Variants of a helical minibinder against a Sulfobacillus BadM/Rrf2 regulator

The target is a BadM/Rrf2 family transcriptional regulator from Sulfobacillus: MFKLSSGFKSGLRILALLGESPLGTPVSISVMTPRLGLSDKYLEQLLMILKRAGLVRSTRGANGGFTLARPAEDISLLDIMKALQGPIEFCDCGHQECQDCVRPEIWKALELCVGNTLASISLAHLISQESFHVMAHSVVLPDAPVWRDGAGI

The starting design is a 67-residue minibinder: SDAEEEAERRAVAWVRRRERAALRLAARFKRRYGASDKTYNAARRILIDAFSALVRFLRRRRGDDDQ

Backbone model:
């Protein structure tokens, strides 16, 4: 079952805060906590996950904290979702193939529809009104996913 | 602003077009490859939930508003 989890939403708020901060300026947990309304413990857990995923970088010292590990335009919603809740999987039948499933490749095609949509939206689109405007006017994608089984879908 | 509202409307419309395409594909697969009603309805629910969550997220843009 697909959902945008509370962890995804909280992690996105962390990343947006870091992306809105002055260029290259680390943001400490003590600054993030009141802005995000998250406990220190939960915020630390999310930051460690984001750091392991290569989305944030930590800086040591009295003026240390966290920054984005790469430019906001290079961080997609798909990257964030994969880091915080794992890959997109539509089959809810556990570790076994469901005998009622149409075909495995059809599930993958539907997952790609959602995944490609998330991949088209960057963190920069979400924190910059100019980038959001460009995204809204310049994203030209096919209405159907690219799907190949040789049968003319 | 008017520009912000227009950008949001276009982004939401784009996401809704993606949703409709995915739902049409799922329905076509059910008919062509014989998925059960249970499997088809589950896939349809997942797609609707995913795209609706994305629309709600885009409308908030900052993640704090429940509108």
């Amino acid at each position: 079952m697909f959902k945008l989890s509370s962890g995804f939403k909280s992690g996105l708020r962390i990343l947006a805060l870091l992306g809105e901060s002055p260029l290259g300026t680390p943001v400490s947990i003590s600054v993030m906590t009141p802005r995000l309304g998250l406990s220190d413990k939960y915020l630390e857990q999310l930051l460690m996950i984001l750091k392991r995923a290569g989305l944030v970088r930590s800086t040591r010292g009295a003026n240390g904290g966290f920054t984005l590990a790469r430019p906001a335009e290079d961080i997609s919603l798909l990257d964030i979702m994969k880091a915080l809740q794992g890959p997109i999987e539509f089959c809810d039948c556990g570790h076994q193939e469901c005998q009622d499933c149409v075909r495995p490749e059809i599930w993958k095609a539907l997952e790609l529809c959602v995944g490609n949509t998330l991949a088209s939206i960057s963190l920069a689109h979400l924190i910059s009104q100019e980038s959001f405007h460009v995204m809204a006017h310049s994203v030209v994608l096919p209405d159907a996913p690219v799907w190949r089984d040789g049968a003319g879908i | 602003s008017d520009a912000e509202e227009e950008a949001e409307r276009r982004a939401v419309a784009w996401v809704r077009r993606r949703e409709r395409a995915a739902l049409r594909l799922a329905a076509r697969f059910k008919r062509r490859y014989g998925a059960s009603d249970k499997t088809y309805n589950a896939a349809r629910r997942i797609l609707i939930d995913a795209f609706s969550a994305l629309v709600r997220f885009l409308r908030r843009r900052r993640g704090d508003d429940d509108q």

The site is a largely hydrophobic surface built around the target helix that carries Ile106, Trp107, Leu110, Cys113, Val114 and Thr117. Binder helix 1 runs from target His137 and Phe132, past Thr117, to Ile106 and Trp147. Helix 2 returns from target Asp100 and Trp107, past Phe90 and the N-terminal loop, to Leu126 and Phe132. All structures and binding effects here are model predictions, and experiments might show something different. Each round edits the running best, which is initially the starting design.

Round 1 combines R17E and L58V. Binder Arg17, on helix 1, only grazes target Asp143, while Leu58, on helix 2, rests against target Phe132. Predicted affinity falls, and neither edit is kept. The model cannot place the variant reliably. Valine may be too short to reach the phenylalanine ring, and glutamate may be repelled by the aspartate, but the two effects cannot be separated.

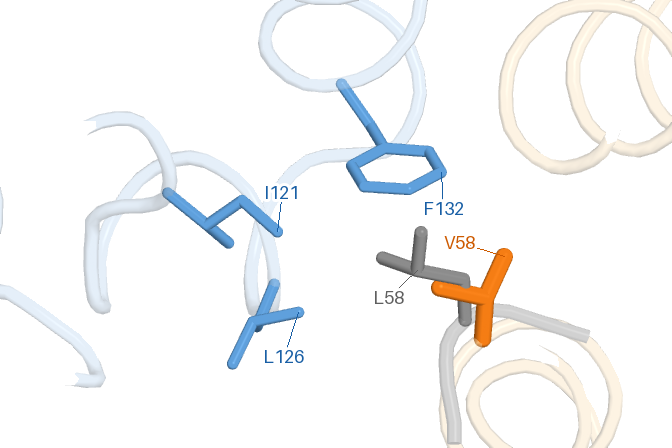
L58V near target Ile121, Leu126 and Phe132, with the old side chain in gray, the new one in orange and target residues in blue. The close-ups each come from a single predicted structure, whose polar contacts are dashed; the text counts only contacts that most of the models share.

Round 2 makes the edit F51I in the middle of helix 2, where the phenylalanine lies against target Val114 and Thr117. The variant is much less likely to bind, by the model, so Phe51 stays. No dependable complex emerges. Isoleucine is also hydrophobic, but its smaller, branched side chain probably cannot fill the space that the ring occupies.

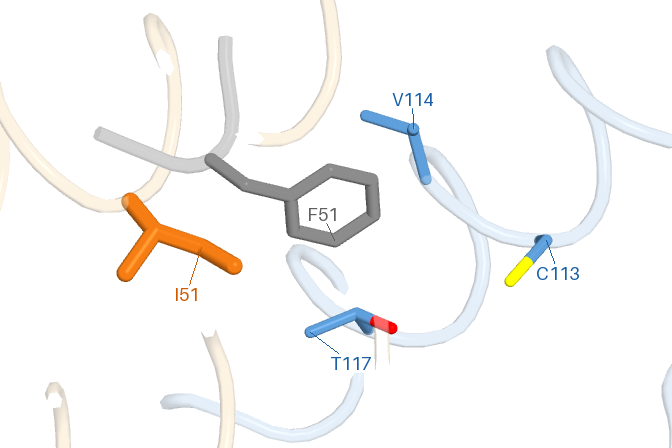
F51I beside target Cys113, Val114 and Thr117.

Round 3 tries L54I, one turn further along, where leucine meets target Leu118 and Ile121. Predicted affinity is about the same, and the running best is unchanged. The binder shifts on the target, and Ile54 now touches target Leu77. Binder Trp14 and Ala22 gain contacts while Glu4, Ala7 and Arg10 lose some, changes that may roughly cancel.

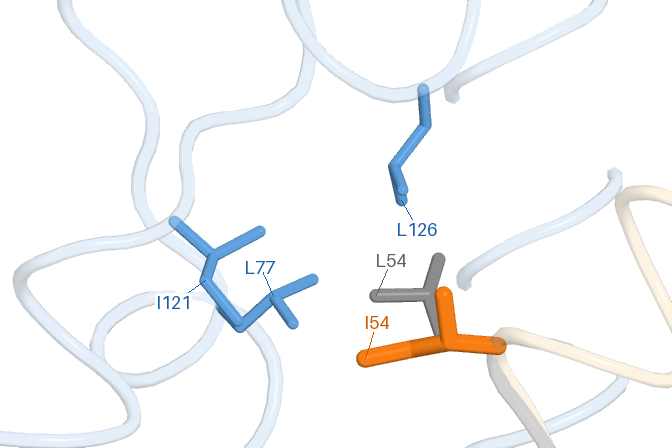
L54I with target Leu77, Ile121 and Leu126, the old binder laid onto the new pose.

Round 4 changes two alanines with A7Q and A53S. Binder Ala7 sits against target Phe132 and His133, and binder Ala53 against target Leu4. The result is expected to be a weaker binder and is set aside. Its position on the target is uncertain. Glutamine may crowd a space suited to a methyl group, or serine may be a poor partner for the leucine.

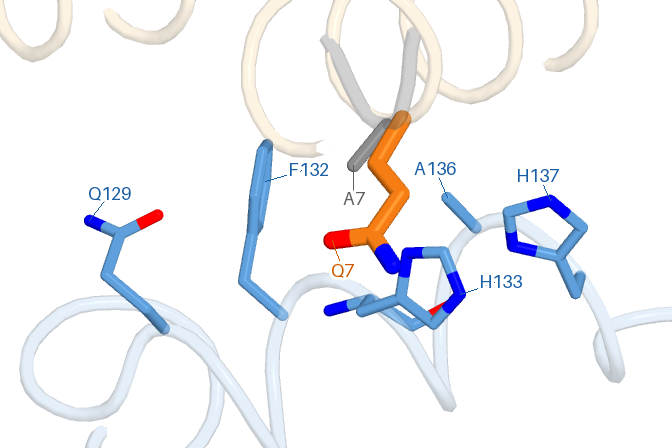
A7Q laid onto the earlier design's pose, near target Gln129, Phe132 and His133.

Round 5 pairs R24D with L47H. Binder Arg24 has no lasting contact with the target, whereas Leu47 lies between target Phe90 and Leu110. Predicted affinity falls steeply, and both edits are dropped. The model finds no clear binding arrangement. Burying a polar histidine between hydrophobic residues is a plausible cause, although aspartate could also destabilize helix 1.

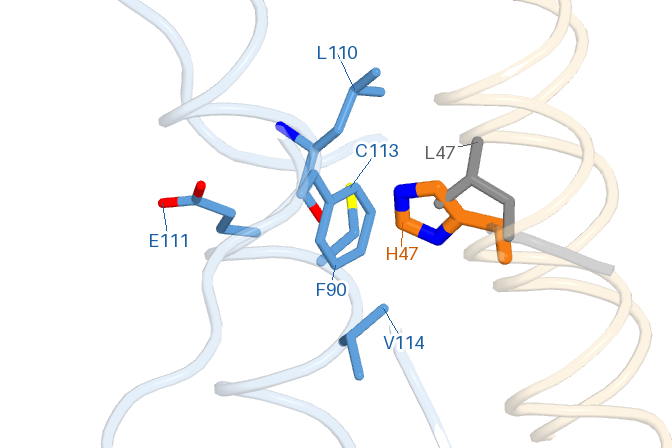
L47H laid onto the earlier design's pose, near target Phe90, Leu110 and Val114.

Round 6 introduces A42K early in helix 2, where the alanine makes no consistent target contact. The variant is predicted to bind more tightly and becomes the running best. Lys42 reaches target Trp107. Its long hydrocarbon stem can lie against the indole ring while its charged tip stays in water, which probably extends the interface at little cost.

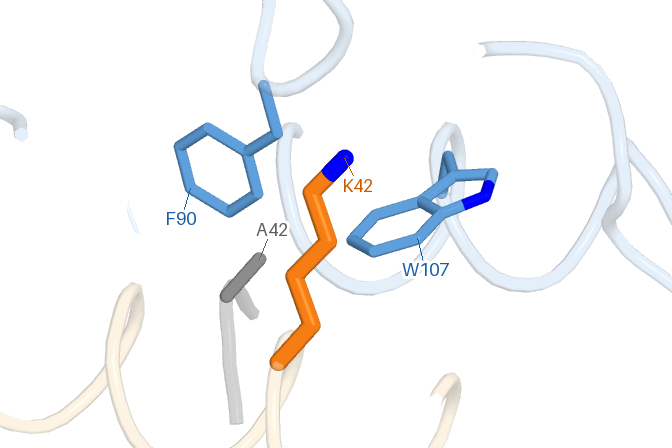
A42K with target Phe90 and Trp107.

Round 7 makes the edit I46N, replacing an isoleucine that touches target Phe90 and Trp107. Predicted affinity rises, and I46N is carried forward with A42K. Asn46 stays against target Phe90 and adds a hydrogen bond to its backbone. Binder Leu25 and Phe29 also pick up target Leu110, and binder Tyr33 picks up target Ile106. Loops often leave backbone groups free to pair, which may explain why an amide suits this otherwise hydrophobic spot.

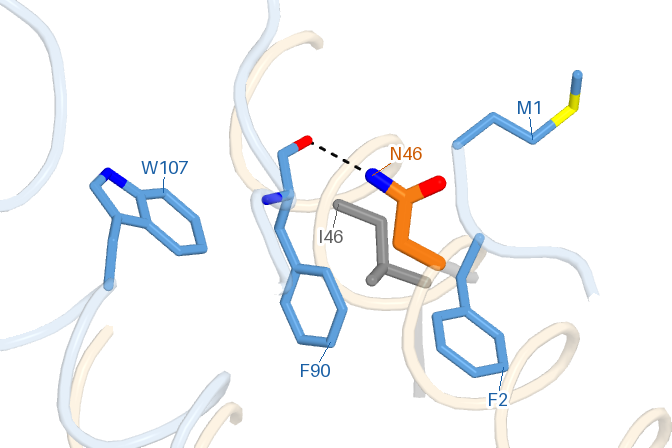
I46N among target Met1, Phe2, Phe90 and Trp107.

Round 8 combines L47F and D49T. In the running best, Leu47 contacts target Phe90, and Asp49 brushes target Met1 and Phe2. This variant is expected to be a much weaker binder and is not kept. It has no reliably modelled pose. Both variants with a ring at position 47 fare badly, which suggests limited room, but each carries a second edit that could contribute.

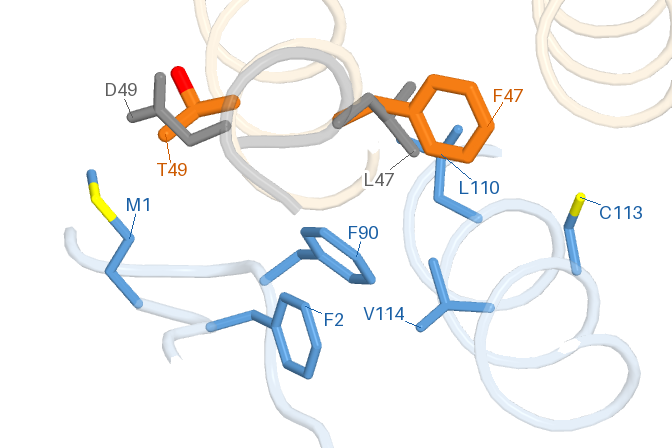
L47F and D49T near target Met1, Phe2, Phe90 and Leu110.

Round 9 applies W14F and F29L to helix 1. Binder Trp14 covers target Thr117, Ser120 and Ile121, and binder Phe29 covers target Ile106, Ala109 and Leu110. Predicted affinity falls sharply, so the running best stands. The binder moves, with Phe14 against target Ile121 and Met135 and Leu29 against Ile106 alone. Binder Arg61 loses its hydrogen bond to the backbone of target Leu126. Shrinking both side chains probably leaves helix 1 less firmly seated.

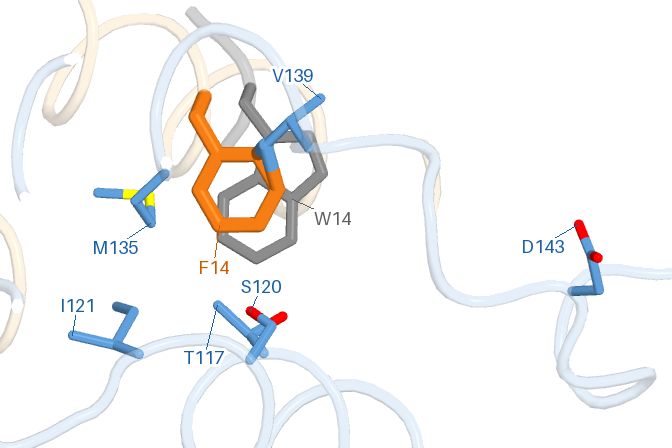
W14F near target Thr117, Ser120, Ile121 and Met135.

Round 10 tests W14F alone, again replacing the indole that lies over target Thr117, Ser120 and Ile121. The variant is predicted to bind more weakly, and Trp14 is retained. Phe14 leaves those partners for target Val139 and Leu141, and binder Phe57 loses target Leu77. The smaller ring apparently cannot span the same patch. The penalty is milder than in round 9, suggesting that F29L adds to the loss in that combination.

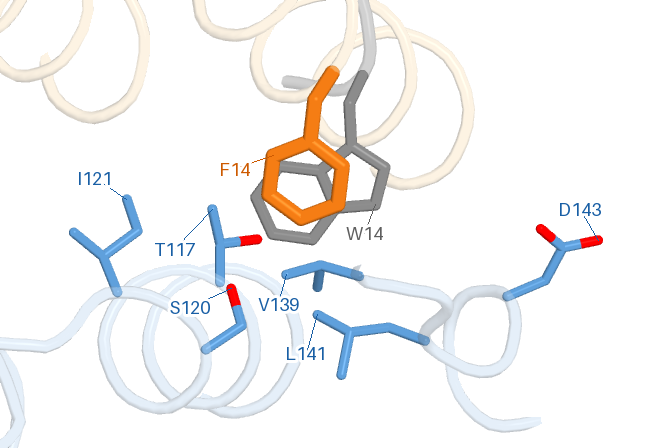
W14F near target Thr117, Ile121, Val139 and Leu141.

Round 11 makes the edit Y40R near the start of helix 2, where the tyrosine has no persistent target partner. By the model, the variant is far less likely to bind, and it is discarded. Arg40 has no such partner either, and binder Asp49 even gains a contact with target Met1, so the contacts do not explain the result. The tyrosine may help hold the binder's own helices together.

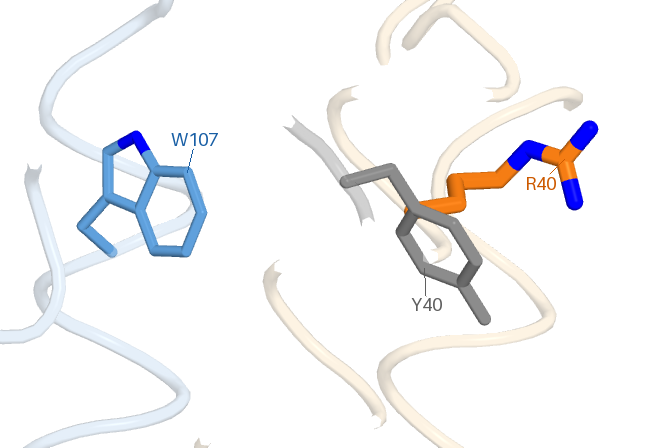
Y40R with target Trp107.

Round 12 pairs A22F with R24A. Binder Ala22 faces target Cys113 directly, while Arg24 does not steadily engage the target. Predicted affinity falls a long way, and neither edit is adopted. The variant cannot be placed with confidence. A phenyl ring probably does not fit where the binder and target helices come so close, though a cost from losing Arg24 cannot be excluded.

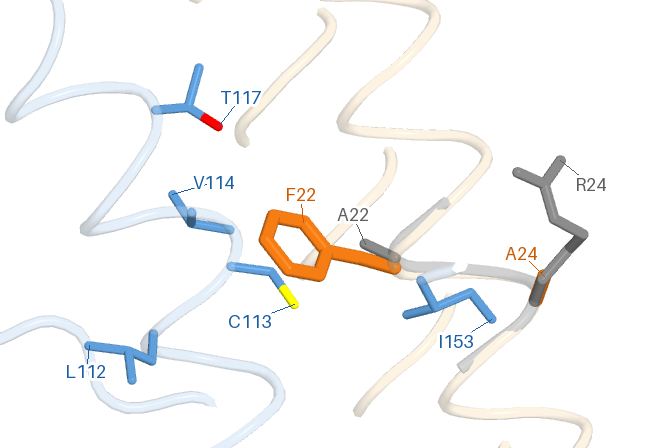
A22F and R24A laid onto the earlier design's pose, near target Leu112, Cys113 and Thr117.

Round 13 tries R10M and R28A. Binder Arg10 lies along target Ala136 and His137, and Arg28 has no regular target contact. The model expects a weaker binder, so both arginines stay. Met10 keeps the same partners and Ala28 has none, leaving no clear explanation at the interface. The loss of positive charge, or of interactions within the binder, may matter.

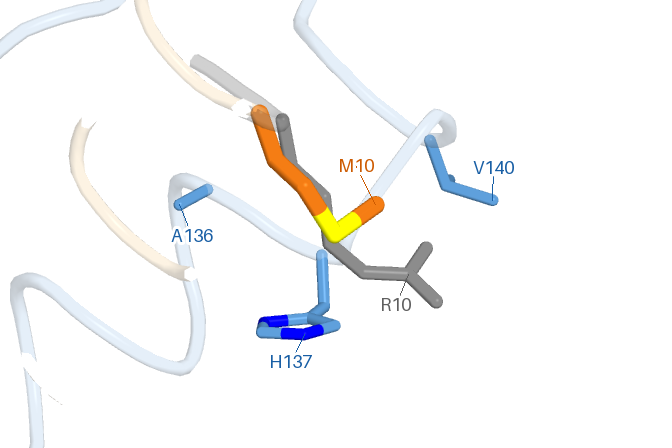
R10M beside target Ala136, His137 and Val140.

Round 14 combines L54I and F57I on helix 2. Binder Leu54 touches target Leu118 and Ile121, and binder Phe57 sits among target Leu4, Leu12, Leu77 and Leu126. Predicted affinity rises greatly, and both edits join the running best. Ile54 contacts target Thr117 and Leu118, while Ile57 exchanges Leu12 for Phe8 and keeps its other partners. Binder Arg45 and Asn46 now reach target Met1, and Asn46 hydrogen-bonds to the backbone of target Phe2. Binder Arg60 is no longer close to the like charge of target Lys9, although Arg61 loses its backbone hydrogen bond to target Leu126.

The compact side chains may let helix 2 settle closer to the target's N-terminal loop. L54I alone is neutral in round 3, on an earlier design, but F57I is not tested alone, so the gain belongs to the pair.

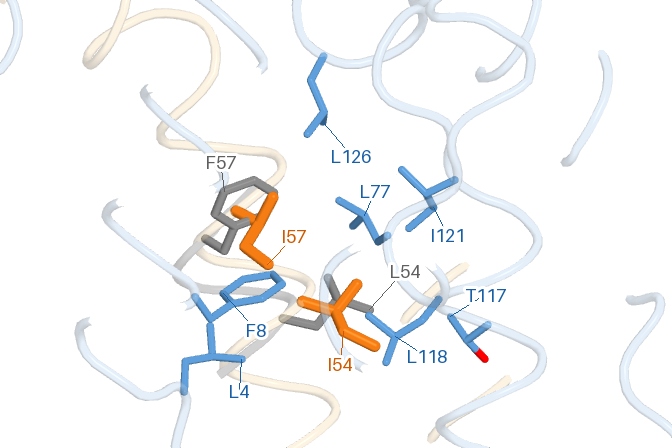
F57I and L54I among target Leu4, Phe8, Leu77, Thr117, Leu118 and Leu126.

Round 15 makes the edit D49E, lengthening an acidic side chain that now rests on target Phe2. Predicted affinity hardly changes, and Asp49 stays. Glu49 touches target Met1 instead, and the distant salt bridge between binder Arg32 and target Asp149 is lost. This edge of the site seems to accept either acid.

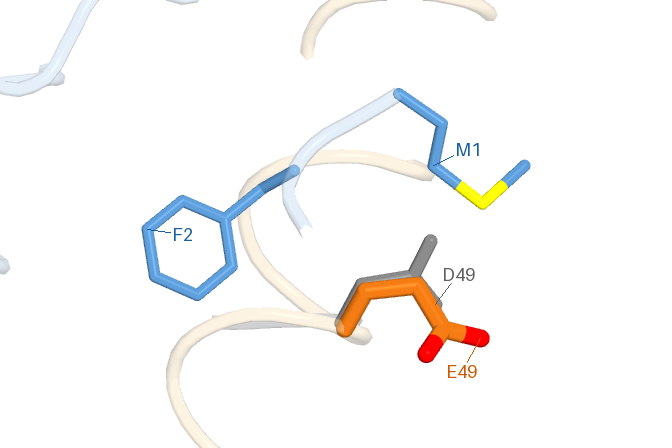
D49E beside target Met1 and Phe2.

Round 16 applies R61A and D65A at the end of helix 2. Binder Arg61 contacts target Leu126 and Phe132 and hydrogen-bonds to Gln129, while binder Asp65 has no stable target contact. The variant is about as likely to bind, by the model, and the running best holds. Ala61 still touches target Leu126. Binder Leu58 and Arg62 gain target Phe132, and Arg62 also meets Gln129, so neighbors may compensate for the missing side chain.

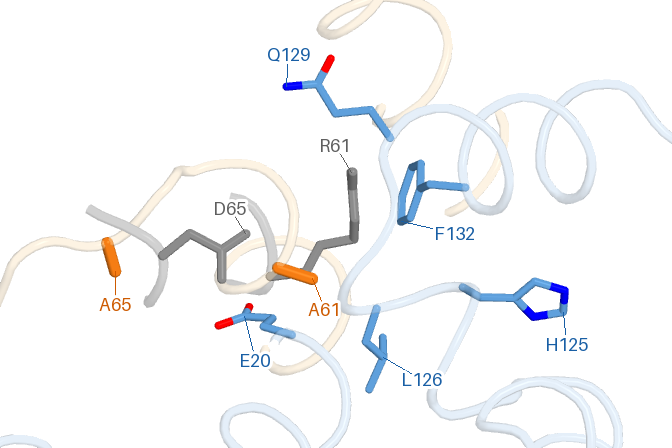
R61A and D65A near target Leu126, Gln129 and Phe132.

Round 17 pairs A26M with D49V. Binder Ala26 sits against target Leu110, and binder Asp49 against target Phe2. Binding is predicted to be weaker, and the edits are dropped. Met26 keeps target Leu110, but binder Leu25 and Phe29 both lose it, and Phe29 also loses Ala109. Val49 only skims target Met1 and Phe2. Methionine may prop helix 1 away from the target, though the valine could share the blame.

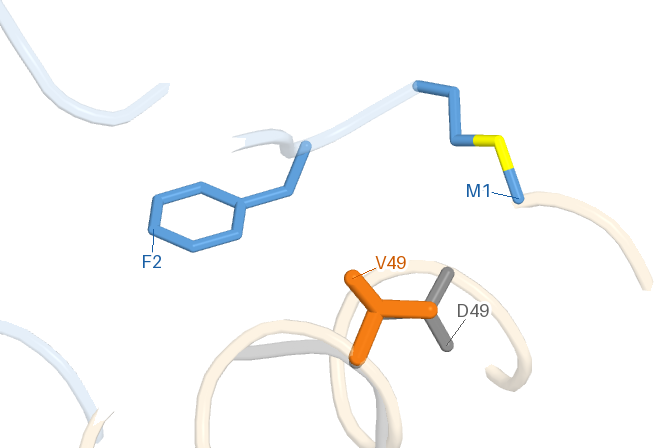
D49V beside target Met1 and Phe2.

Round 18 tests F29L alone, where the phenylalanine now contacts target Ile106, Ala109, Leu110 and Trp147. Predicted affinity stays roughly level, and Phe29 is retained. Leu29 keeps target Ile106 and Leu110, while binder Leu25 loses Trp147 and binder Arg32 loses its salt bridge to Asp149. Leucine apparently covers enough of this patch here. The contrast with round 9 may reflect the presence of Trp14 or the intervening edits to helix 2.

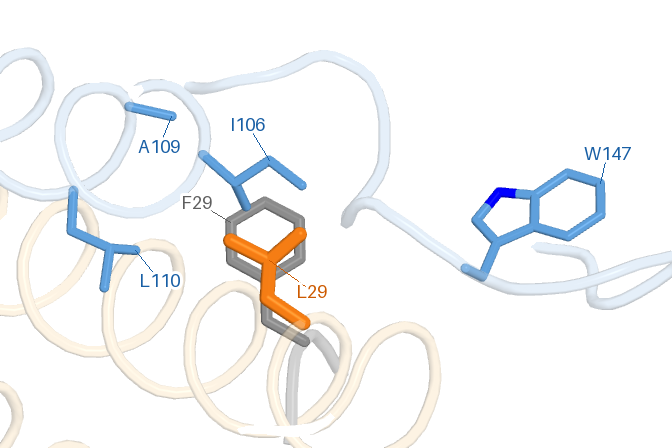
F29L among target Ile106, Ala109, Leu110 and Trp147.

The best design overall comes from round 14, carries A42K, I46N, L54I and F57I, and is predicted to bind much more tightly than the start: SDAEEEAERRAVAWVRRRERAALRLAARFKRRYGASDKTYNKARRNLIDAFSAIVRILRRRRGDDDQ

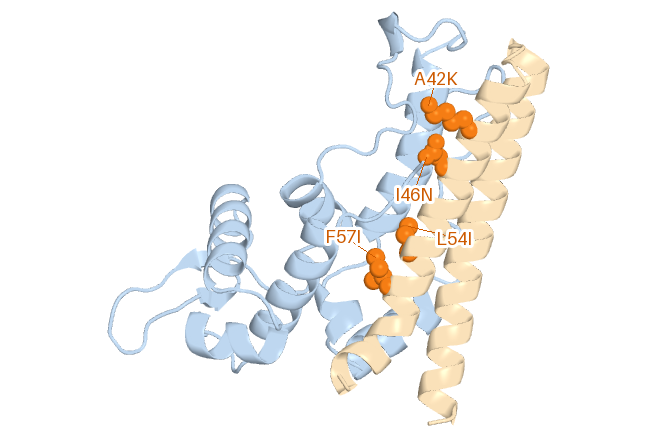
The whole final complex, with the target in pale blue, the binder in pale orange and the side chains that differ from the start as orange spheres.

The predictions favor a binder whose two helices fit closely over the target's hydrophobic surface. Binder Trp14 and Phe51 carry the interface around target Thr117, and both favor their large aromatic rings over the smaller replacements tried. Isoleucines at binder positions 54 and 57, taken together, suit the leucine-rich patch around target Leu4, Leu77, Leu118 and Leu126. Toward the target's loops, the predictions favor polar side chains with specific partners. Binder Asn46 hydrogen-bonds to the backbones of target Phe2 and Phe90, and binder Lys42, first modelled against target Trp107, forms a salt bridge with target Asp92 in the final design.

On the weaker evidence of paired edits, the predictions also favor leucine at binder positions 47 and 58 and alanine at the close approaches 7, 22, 26 and 53. They argue against rings at 47, added bulk at 22 and 26, and arginine in place of Tyr40, even though that residue has no steady contact with the target. There is more latitude at the margins, where the best design tolerates leucine at 29, glutamate at 49, or alanines at 61 and 65 with little change in predicted affinity.